Engineer: What is the target?

Analyst: It is a bacteriocin immunity protein from Lactobacillus, or possibly one domain of it. All structures and binding effects here are computed, and none has been measured.

Engineer: The target sequence is: MLFHKKKLSKENERFKALLDEVLADPAVGRIPALGNLLRMAAKRIAMNEPVAGVAANLTVNIRANYPQSQLPKSVKDLQAELTKYEN

The starting design, a 92-residue minibinder, is: MNALSFENKFKLNPKQRKKFFKAQMKTLEYLLKLADEFDPEDFTPEQLKKIRIAKKDARKLRKVKEINKRTIIALERVLDMVRSIVMKAEDN

A model of the two together, with the target as the first chain:
Amino acid sequence: MLFHKKKLSKENERFKALLDEVLADPAVGRIPALGNLLRMAAKRIAMNEPVAGVAANLTVNIRANYPQSQLPKSVKDLQAELTKYEN
Amino acid sequence: MNALSFENKFKLNPKQRKKFFKAQMKTLEYLLKLADEFDPEDFTPEQLKKIRIAKKDARKLRKVKEINKRTIIALERVLDMVRSIVMKAEDN
Repeated sequence: MLFHKKKLSKENERFKALLDEVLADPAVGRIPALGNLLRMAAKRIAMNEPVAGVAANLTVNIRANYPQSQLPKSVKDLQAELTKYEN
Repeated sequence: MNALSFENKFKLNPKQRKKFFKAQMKTLEYLLKLADEFDPEDFTPEQLKKIRIAKKDARKLRKVKEINKRTIIALERVLDMVRSIVMKAEDN
């Protein structure tokens, strides 16, 4: 299959690294549904899906399901990075 | 997660809905292009029919002037279906 051997775009590589860093936070691991949401986003990035679409979906899903007081700091930092895709 | 739940809890205004919809339409275009890169023999007849219907639905969704809950649900349903077909073909 040609596309799974294809290099990720540079934008996708950077966003994947951002997601992997957040997924490494033990506080995220203690919230299984949040971890699953982030892993799903990482899979879509790995398929070279456009970052804007993945980021938009992730933004909506986090805000819909989690009050700020429940979010680990790493996810709050991720949310700040996601705002770069809100145009 | 479903589009109705997201929109209700998040209360997207019309501008936010349009931006979200546009971003997801771009993803659908990418996935349909990706599906076209496979040999048709990599898909079952049922999957090919679903891809054909998805292309028709994408053309309809591209023409929608007002983005509402039902439009977002329709787009996400088509997205999920095409993504699933492409991922299955990717995995052999």

Where does it sit?

Analyst: It covers a largely helical face, including target R44, G53, A56, V60 and A64, along with the loop from N48 to P50 and both ends of the target chain. This design is our first reference, meaning the best so far, on which each variant is built. Substitutions always name binder residues.

Engineer: Take F10Y/E76T. Binder F10 in helix 1 grazes target R63, and E76 in helix 4 grazes target N57. What happens?

Analyst: Predicted binding is essentially unchanged. Y10 rests against target V60 and A64, while T76 has no lasting contact and binder L34 leaves target F3. Small gains and losses may cancel.

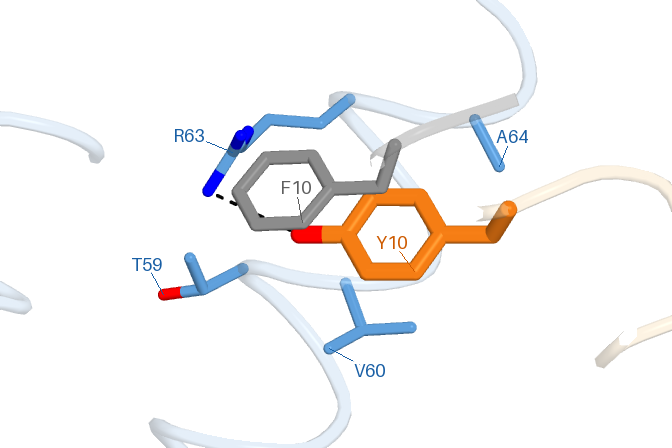
F10Y near target V60, R63 and A64, with the old side chain gray, the new one orange and target residues blue. In every panel, a dashed line is a polar contact in that particular model; the description keeps to bonds found in a majority of the models.

Engineer: What about M1N/F20W/Y30L? Binder M1 is free of the target. In helix 2, F20 lies on target A56 and V60, while Y30 covers target N48, E49 and P50 and hydrogen-bonds to the M47 backbone.

Analyst: This is predicted to diminish binding sharply, and the binder shifts. N1 stays free and W20 adds a hydrogen bond to target N57, but L30 retains only target P50. Leucine may be too small to cover that loop, though the bulkier tryptophan could contribute.

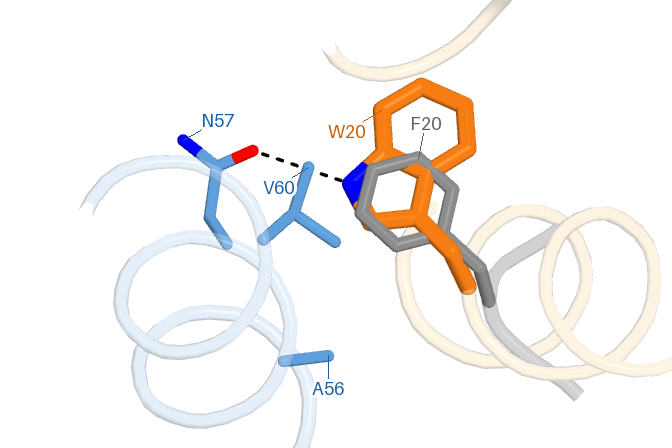
F20W beside target A56, N57 and V60.

Engineer: And F6S/Y30N? Binder F6 in helix 1 brushes target V60, and Y30 lies across the target loop.

Analyst: The pair is predicted to diminish binding severely. No reliable pose emerges, so the new contacts are unknown. Trading aromatic rings for small polar groups plausibly removes too much packing surface.

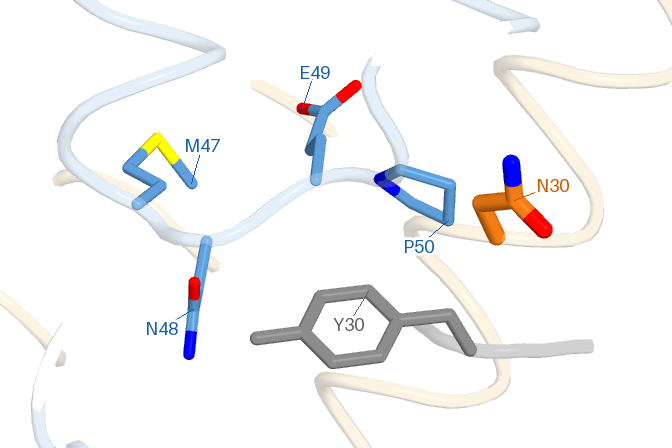
Y30N with target M47, N48, E49 and P50.

Engineer: Y30F/E90L removes the tyrosine's hydroxyl and changes E90 in helix 4, which meets target F3 and hydrogen-bonds to target H4. How does it fare?

Analyst: Modelled binding holds level. F30 still covers target N48 to P50 without the hydrogen bond, and L90 lies against target F3 and M47. The ring at 30 seems to matter more than its hydroxyl.

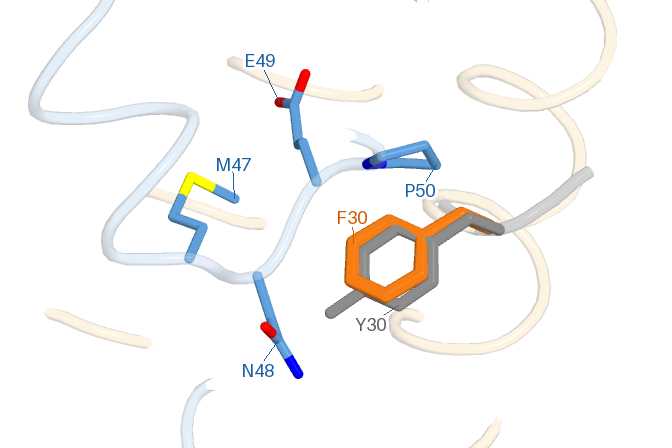
Y30F against target M47, N48, E49 and P50.

Engineer: In F38Y/E76D, the binder's loop residue F38 starts on target F3, and E76 just reaches target N57. Any effect?

Analyst: No appreciable change in binding is predicted. Neither new residue holds a contact, while binder V86 picks up target M47. The original contacts look peripheral, and the reference stays.

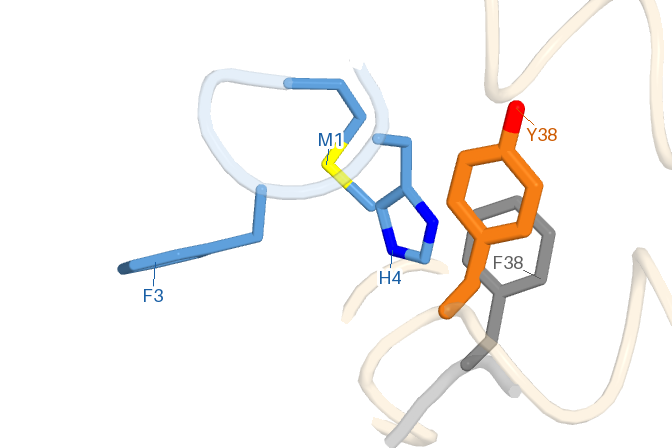
F38Y near target M1, F3 and H4.

Engineer: Consider F6Y/R83L. Binder F6 skims target V60. R83 in helix 4 forms a salt bridge with target E49, but also lies against the like-charged R44.

Analyst: Together they are predicted to diminish binding greatly. Y6 loses touch, and L83 settles on target R44 and M47. The salt bridge may be worth more than relief from repulsion, although F6Y could share the cost.

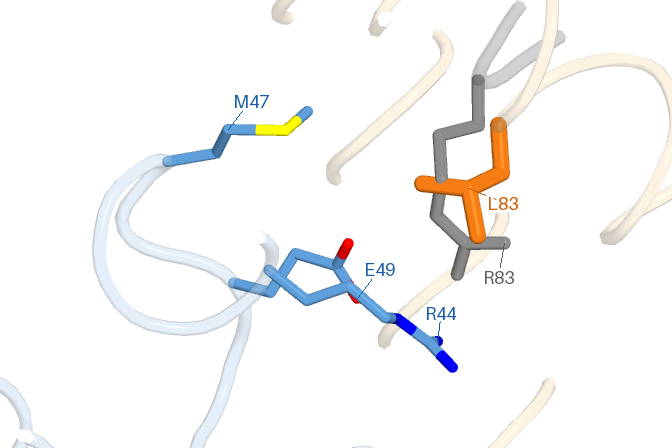
R83L among target R44, M47 and E49.

Engineer: What of V86Y/A89V in helix 4? Binder V86 sits on target F3, and A89 grazes target M1.

Analyst: The variant is predicted to diminish binding heavily, with a shifted pose. Y86 only brushes target L2, F3 and M47, V89 has no partner, and binder E90 leaves target F3. Tyrosine may be too bulky for this spot.

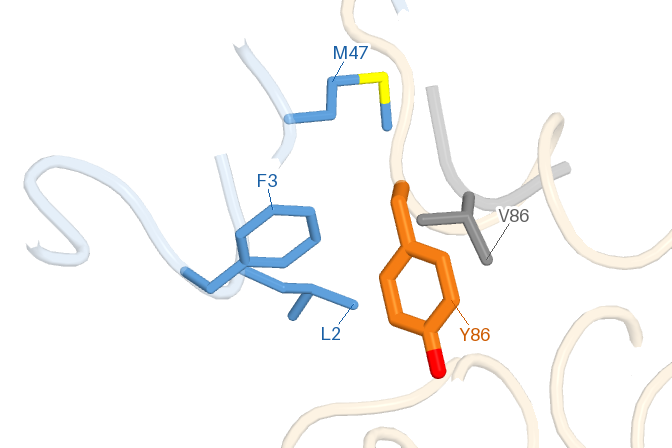
V86Y near target L2, F3 and M47.

Engineer: How about F38I/E90L? Both old residues contact target F3, and E90 also hydrogen-bonds to target H4.

Analyst: Binding is predicted to stay about the same. I38 makes no lasting contact, and L90 leans on target L2. This again suggests that the glutamate's hydrogen bonds are dispensable.

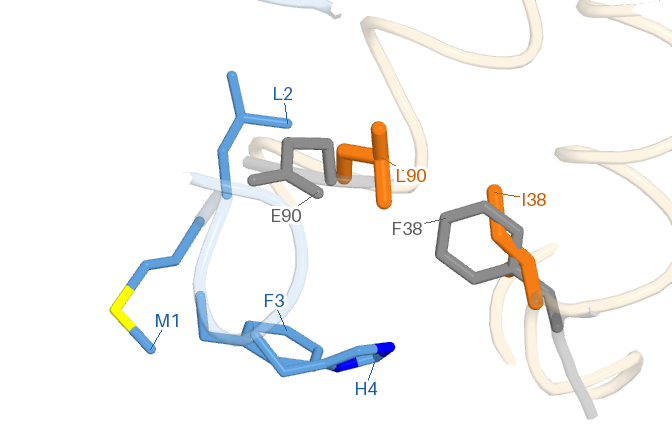
E90L and F38I with target M1, L2, F3 and H4.

Engineer: In F20H/F38Y, binder F20 starts on target A56 and V60, and F38 on target F3. What follows?

Analyst: These are predicted to diminish binding. H20 keeps target V60 but loses A56, and Y38 is out of contact. Since F38Y is tolerated alongside E76D, histidine is the likelier cause, being smaller and more polar on a hydrophobic patch.

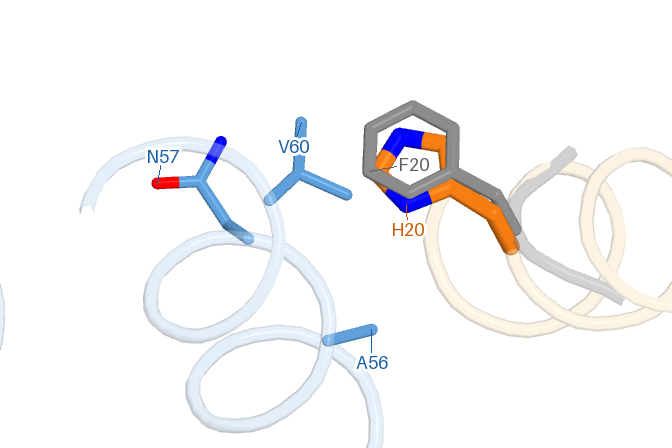
F20H beside target A56, N57 and V60.

Engineer: What does F6T/Q24S/T27L do? Binder F6 grazes target V60. In helix 2, Q24 hydrogen-bonds to the backbone of target G53, and T27 rests on target E49.

Analyst: It is predicted to diminish binding drastically, leaving no dependable pose. Serine may fall short of that backbone and leucine may crowd the loop, but the effects cannot be separated.

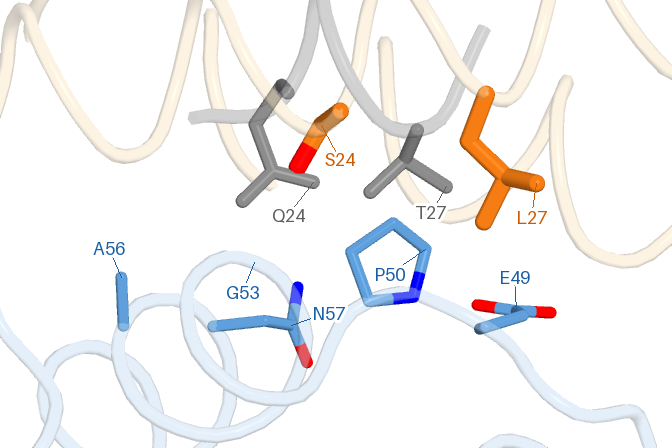
T27L and Q24S with target E49, P50, G53, A56 and N57.

Engineer: And K19R/Q24R/L31P, all in helix 2? Binder K19 touches target N87, Q24 bonds to target G53, and L31 lies on target E49.

Analyst: Here the substitutions are predicted to diminish binding steeply, and the placement is too uncertain to read contacts. Proline could disrupt the helix, and arginine may fit poorly against target G53.

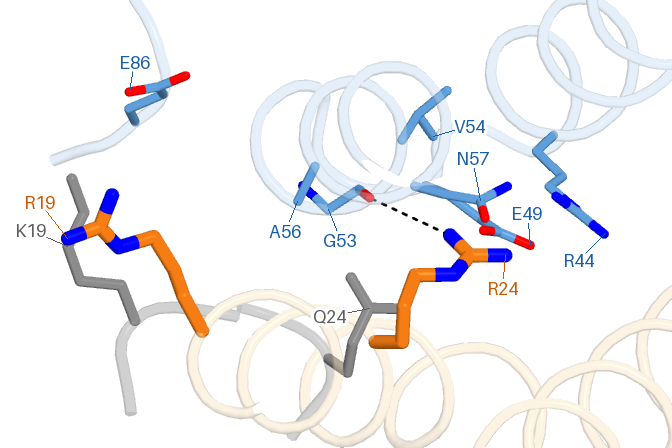
Q24R and K19R with target residues including E49, G53, N57 and E86.

Engineer: Take K9A/E90D. Binder K9 in helix 1 lies on target A64, and E90 engages target F3 and H4. What is the outcome?

Analyst: This pair is predicted to boost binding and becomes the reference. A9 has no steady contact, and D90 lies along target M1, L2 and F3. Binder F38 leaves target F3, but binder A3 and L4 now meet target L37, with L4 also reaching M40. That hydrophobic packing by the binder's N-terminus may explain the gain, though neither substitution can be credited alone.

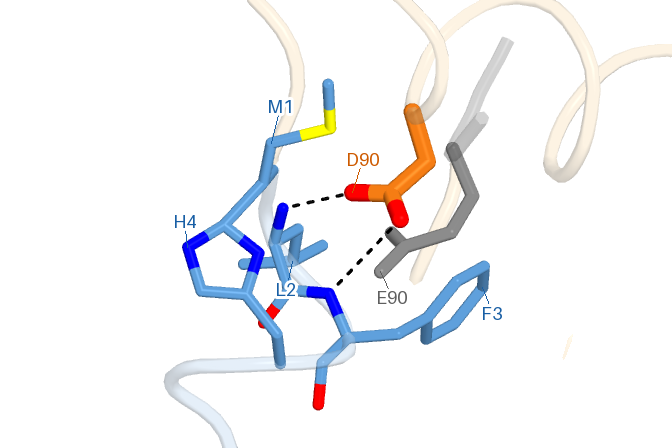
E90D beside target M1, L2, F3 and H4.

Engineer: On that reference, what about A23L/L34K/A89V? In helix 2, binder A23 touches target A52 and L34 touches target F3. A89 is free.

Analyst: The combination is predicted to boost binding, so it carries forward with K9A/E90D as the new reference. L23 spans target A52 and E86, while K34 and V89 hold no contact. Binder L4 gains target L58, Y30 gains a hydrogen bond to the target N48 backbone, and binder N8 leaves target V60. Leucine plausibly fills space that alanine leaves open, but its effect is not isolated.

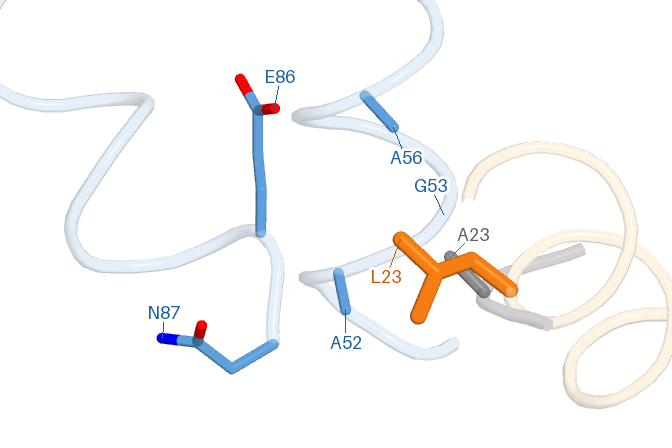
A23L with target A52, G53, A56, E86 and N87.

Engineer: In Y30F/D39P, binder Y30 now bonds to the backbones of target M47 and N48, and the loop residue D39 touches nothing. How does it compare?

Analyst: It is level with the reference in predicted binding. F30 keeps the packing without those bonds, and P39 stays off the target. The ring again appears sufficient.

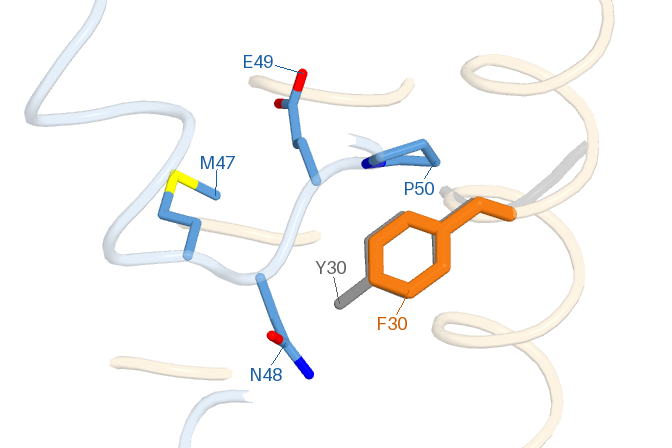
Y30F beside target M47, N48, E49 and P50.

Engineer: And F6T/F10Y/L23I? Binder F6 now lies on target N57, F10 is free, and L23 contacts target A52 and E86.

Analyst: This set is predicted to diminish binding. T6 only skims target N57, Y10 is free, and I23 keeps target A52 but exchanges E86 for N87. Binder N2 leaves target M40, and L4 loses its backbone hydrogen bond to target N57. A loosened binder N-terminus is one possible cause.

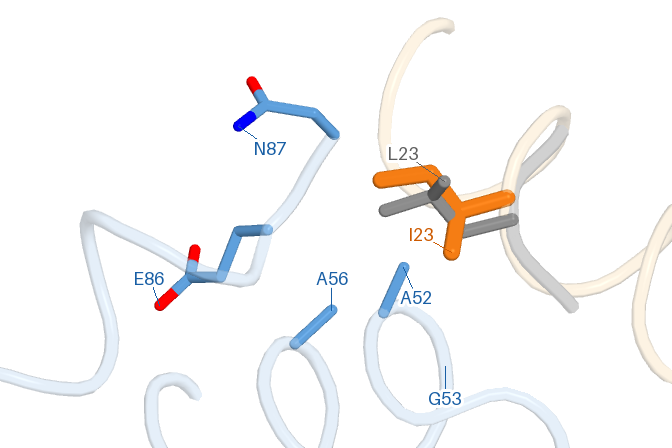
L23I with target A52, G53, A56, E86 and N87.

Engineer: Consider L4K/F6T/M87F. Binder L4 nestles among target L37, M40, A41, R44, N57 and L58. F6 rests on target N57, and M87 in helix 4 on target K43 and M47.

Analyst: They are predicted to diminish binding substantially. K4 and T6 lose contact, as do binder N2 and A3, and binder S5 loses its backbone bond to target N61. F87 lies on target M47 and E49. A charged lysine probably suits that largely hydrophobic pocket poorly, especially beside target R44, though the other substitutions may contribute.

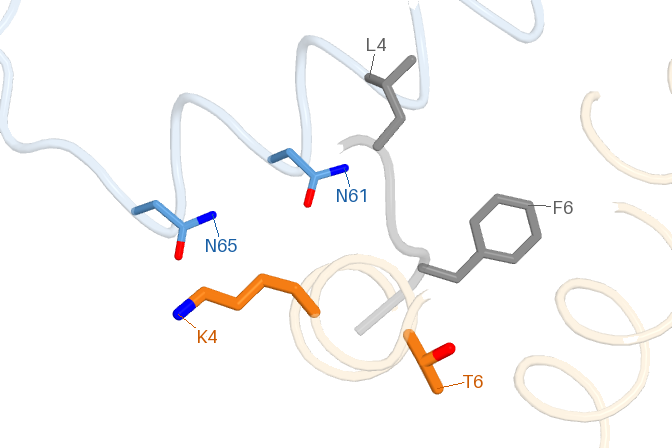
L4K and F6T, with the old binder laid onto the new pose, near target N61 and N65.

Engineer: What happens with N8H/Q24Y? Binder N8 in helix 1 hydrogen-bonds to target N61 and touches A64. Q24 sits against target G53 and bonds to its backbone.

Analyst: The two are predicted to diminish binding markedly. H8 keeps only target A64, and Y24 bonds to target N57 instead. Binder N2 leaves target M40, and A3 and L4 leave target L37. The rings may spoil a close polar fit and displace the binder's N-terminus.

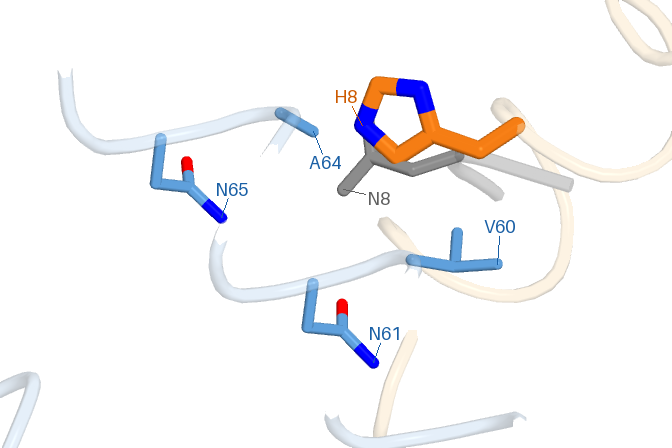
N8H near target V60, N61, A64 and N65.

Engineer: How about Y30F/P45K? Binder Y30 covers and bonds to the target loop, while P45 in helix 3 has no contact.

Analyst: Computed binding hardly moves. F30 preserves the packing on target N48 to P50, and K45 is also out of contact, which probably explains the tolerance.

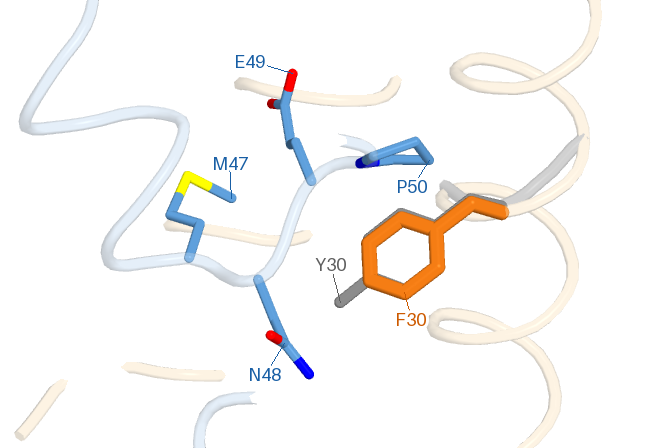
Y30F over target M47, N48, E49 and P50.

Engineer: And K22R/Y30F? Binder K22 in helix 2 is free, and Y30 has the same loop contacts.

Analyst: Expected binding is much the same. R22 finds no partner, and F30 covers the loop, consistent with an optional hydroxyl. The reference stands.

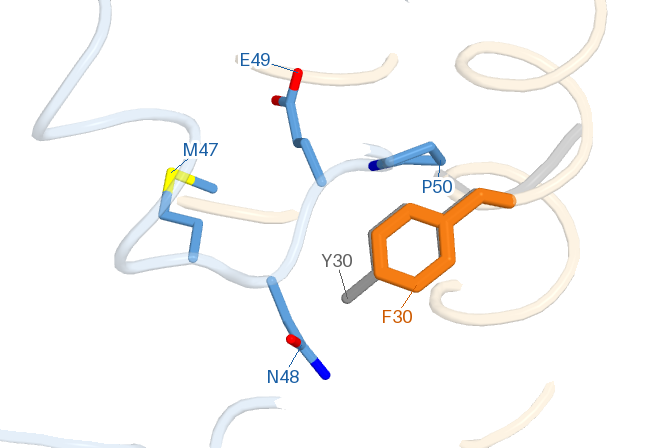
Y30F next to target M47, N48, E49 and P50.

Engineer: Which design is best overall?

Analyst: The one carrying K9A/A23L/L34K/A89V/E90D. Together these are predicted to boost binding greatly over the start, with a confidently modelled interface. Its sequence is: MNALSFENAFKLNPKQRKKFFKLQMKTLEYLLKKADEFDPEDFTPEQLKKIRIAKKDARKLRKVKEINKRTIIALERVLDMVRSIVMKVDDN

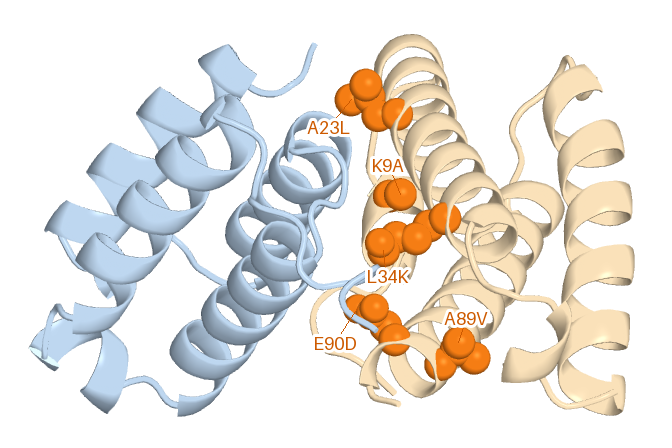
The final complex, with the target pale blue, the binder pale orange and side chains that differ from the start as orange spheres.

Engineer: What does this target want from a binder?

Analyst: The predictions favor a hydrophobic anchor at binder position 4, with leucine in the pocket around target L37, M40 and L58. Nearby, they favor F6 on target N57 and N8 bonding to target N61. Along binder helix 2, they favor phenylalanine at 20 over target A56 and V60, leucine at 23 against target A52, and glutamine at 24 reaching the target G53 backbone. Position 30 calls for an aromatic ring on the target's N48 to P50 loop, either tyrosine or phenylalanine. In binder helix 4, they favor arginine at 83 paired with target E49.

Because the substitutions come in groups, these preferences are inferences. On that basis, avoid charge at binder position 4, small side chains at 6 or 30, histidine at 20, bulky rings at 24 or 86, proline within helix 2, and loss of the salt bridge at 83.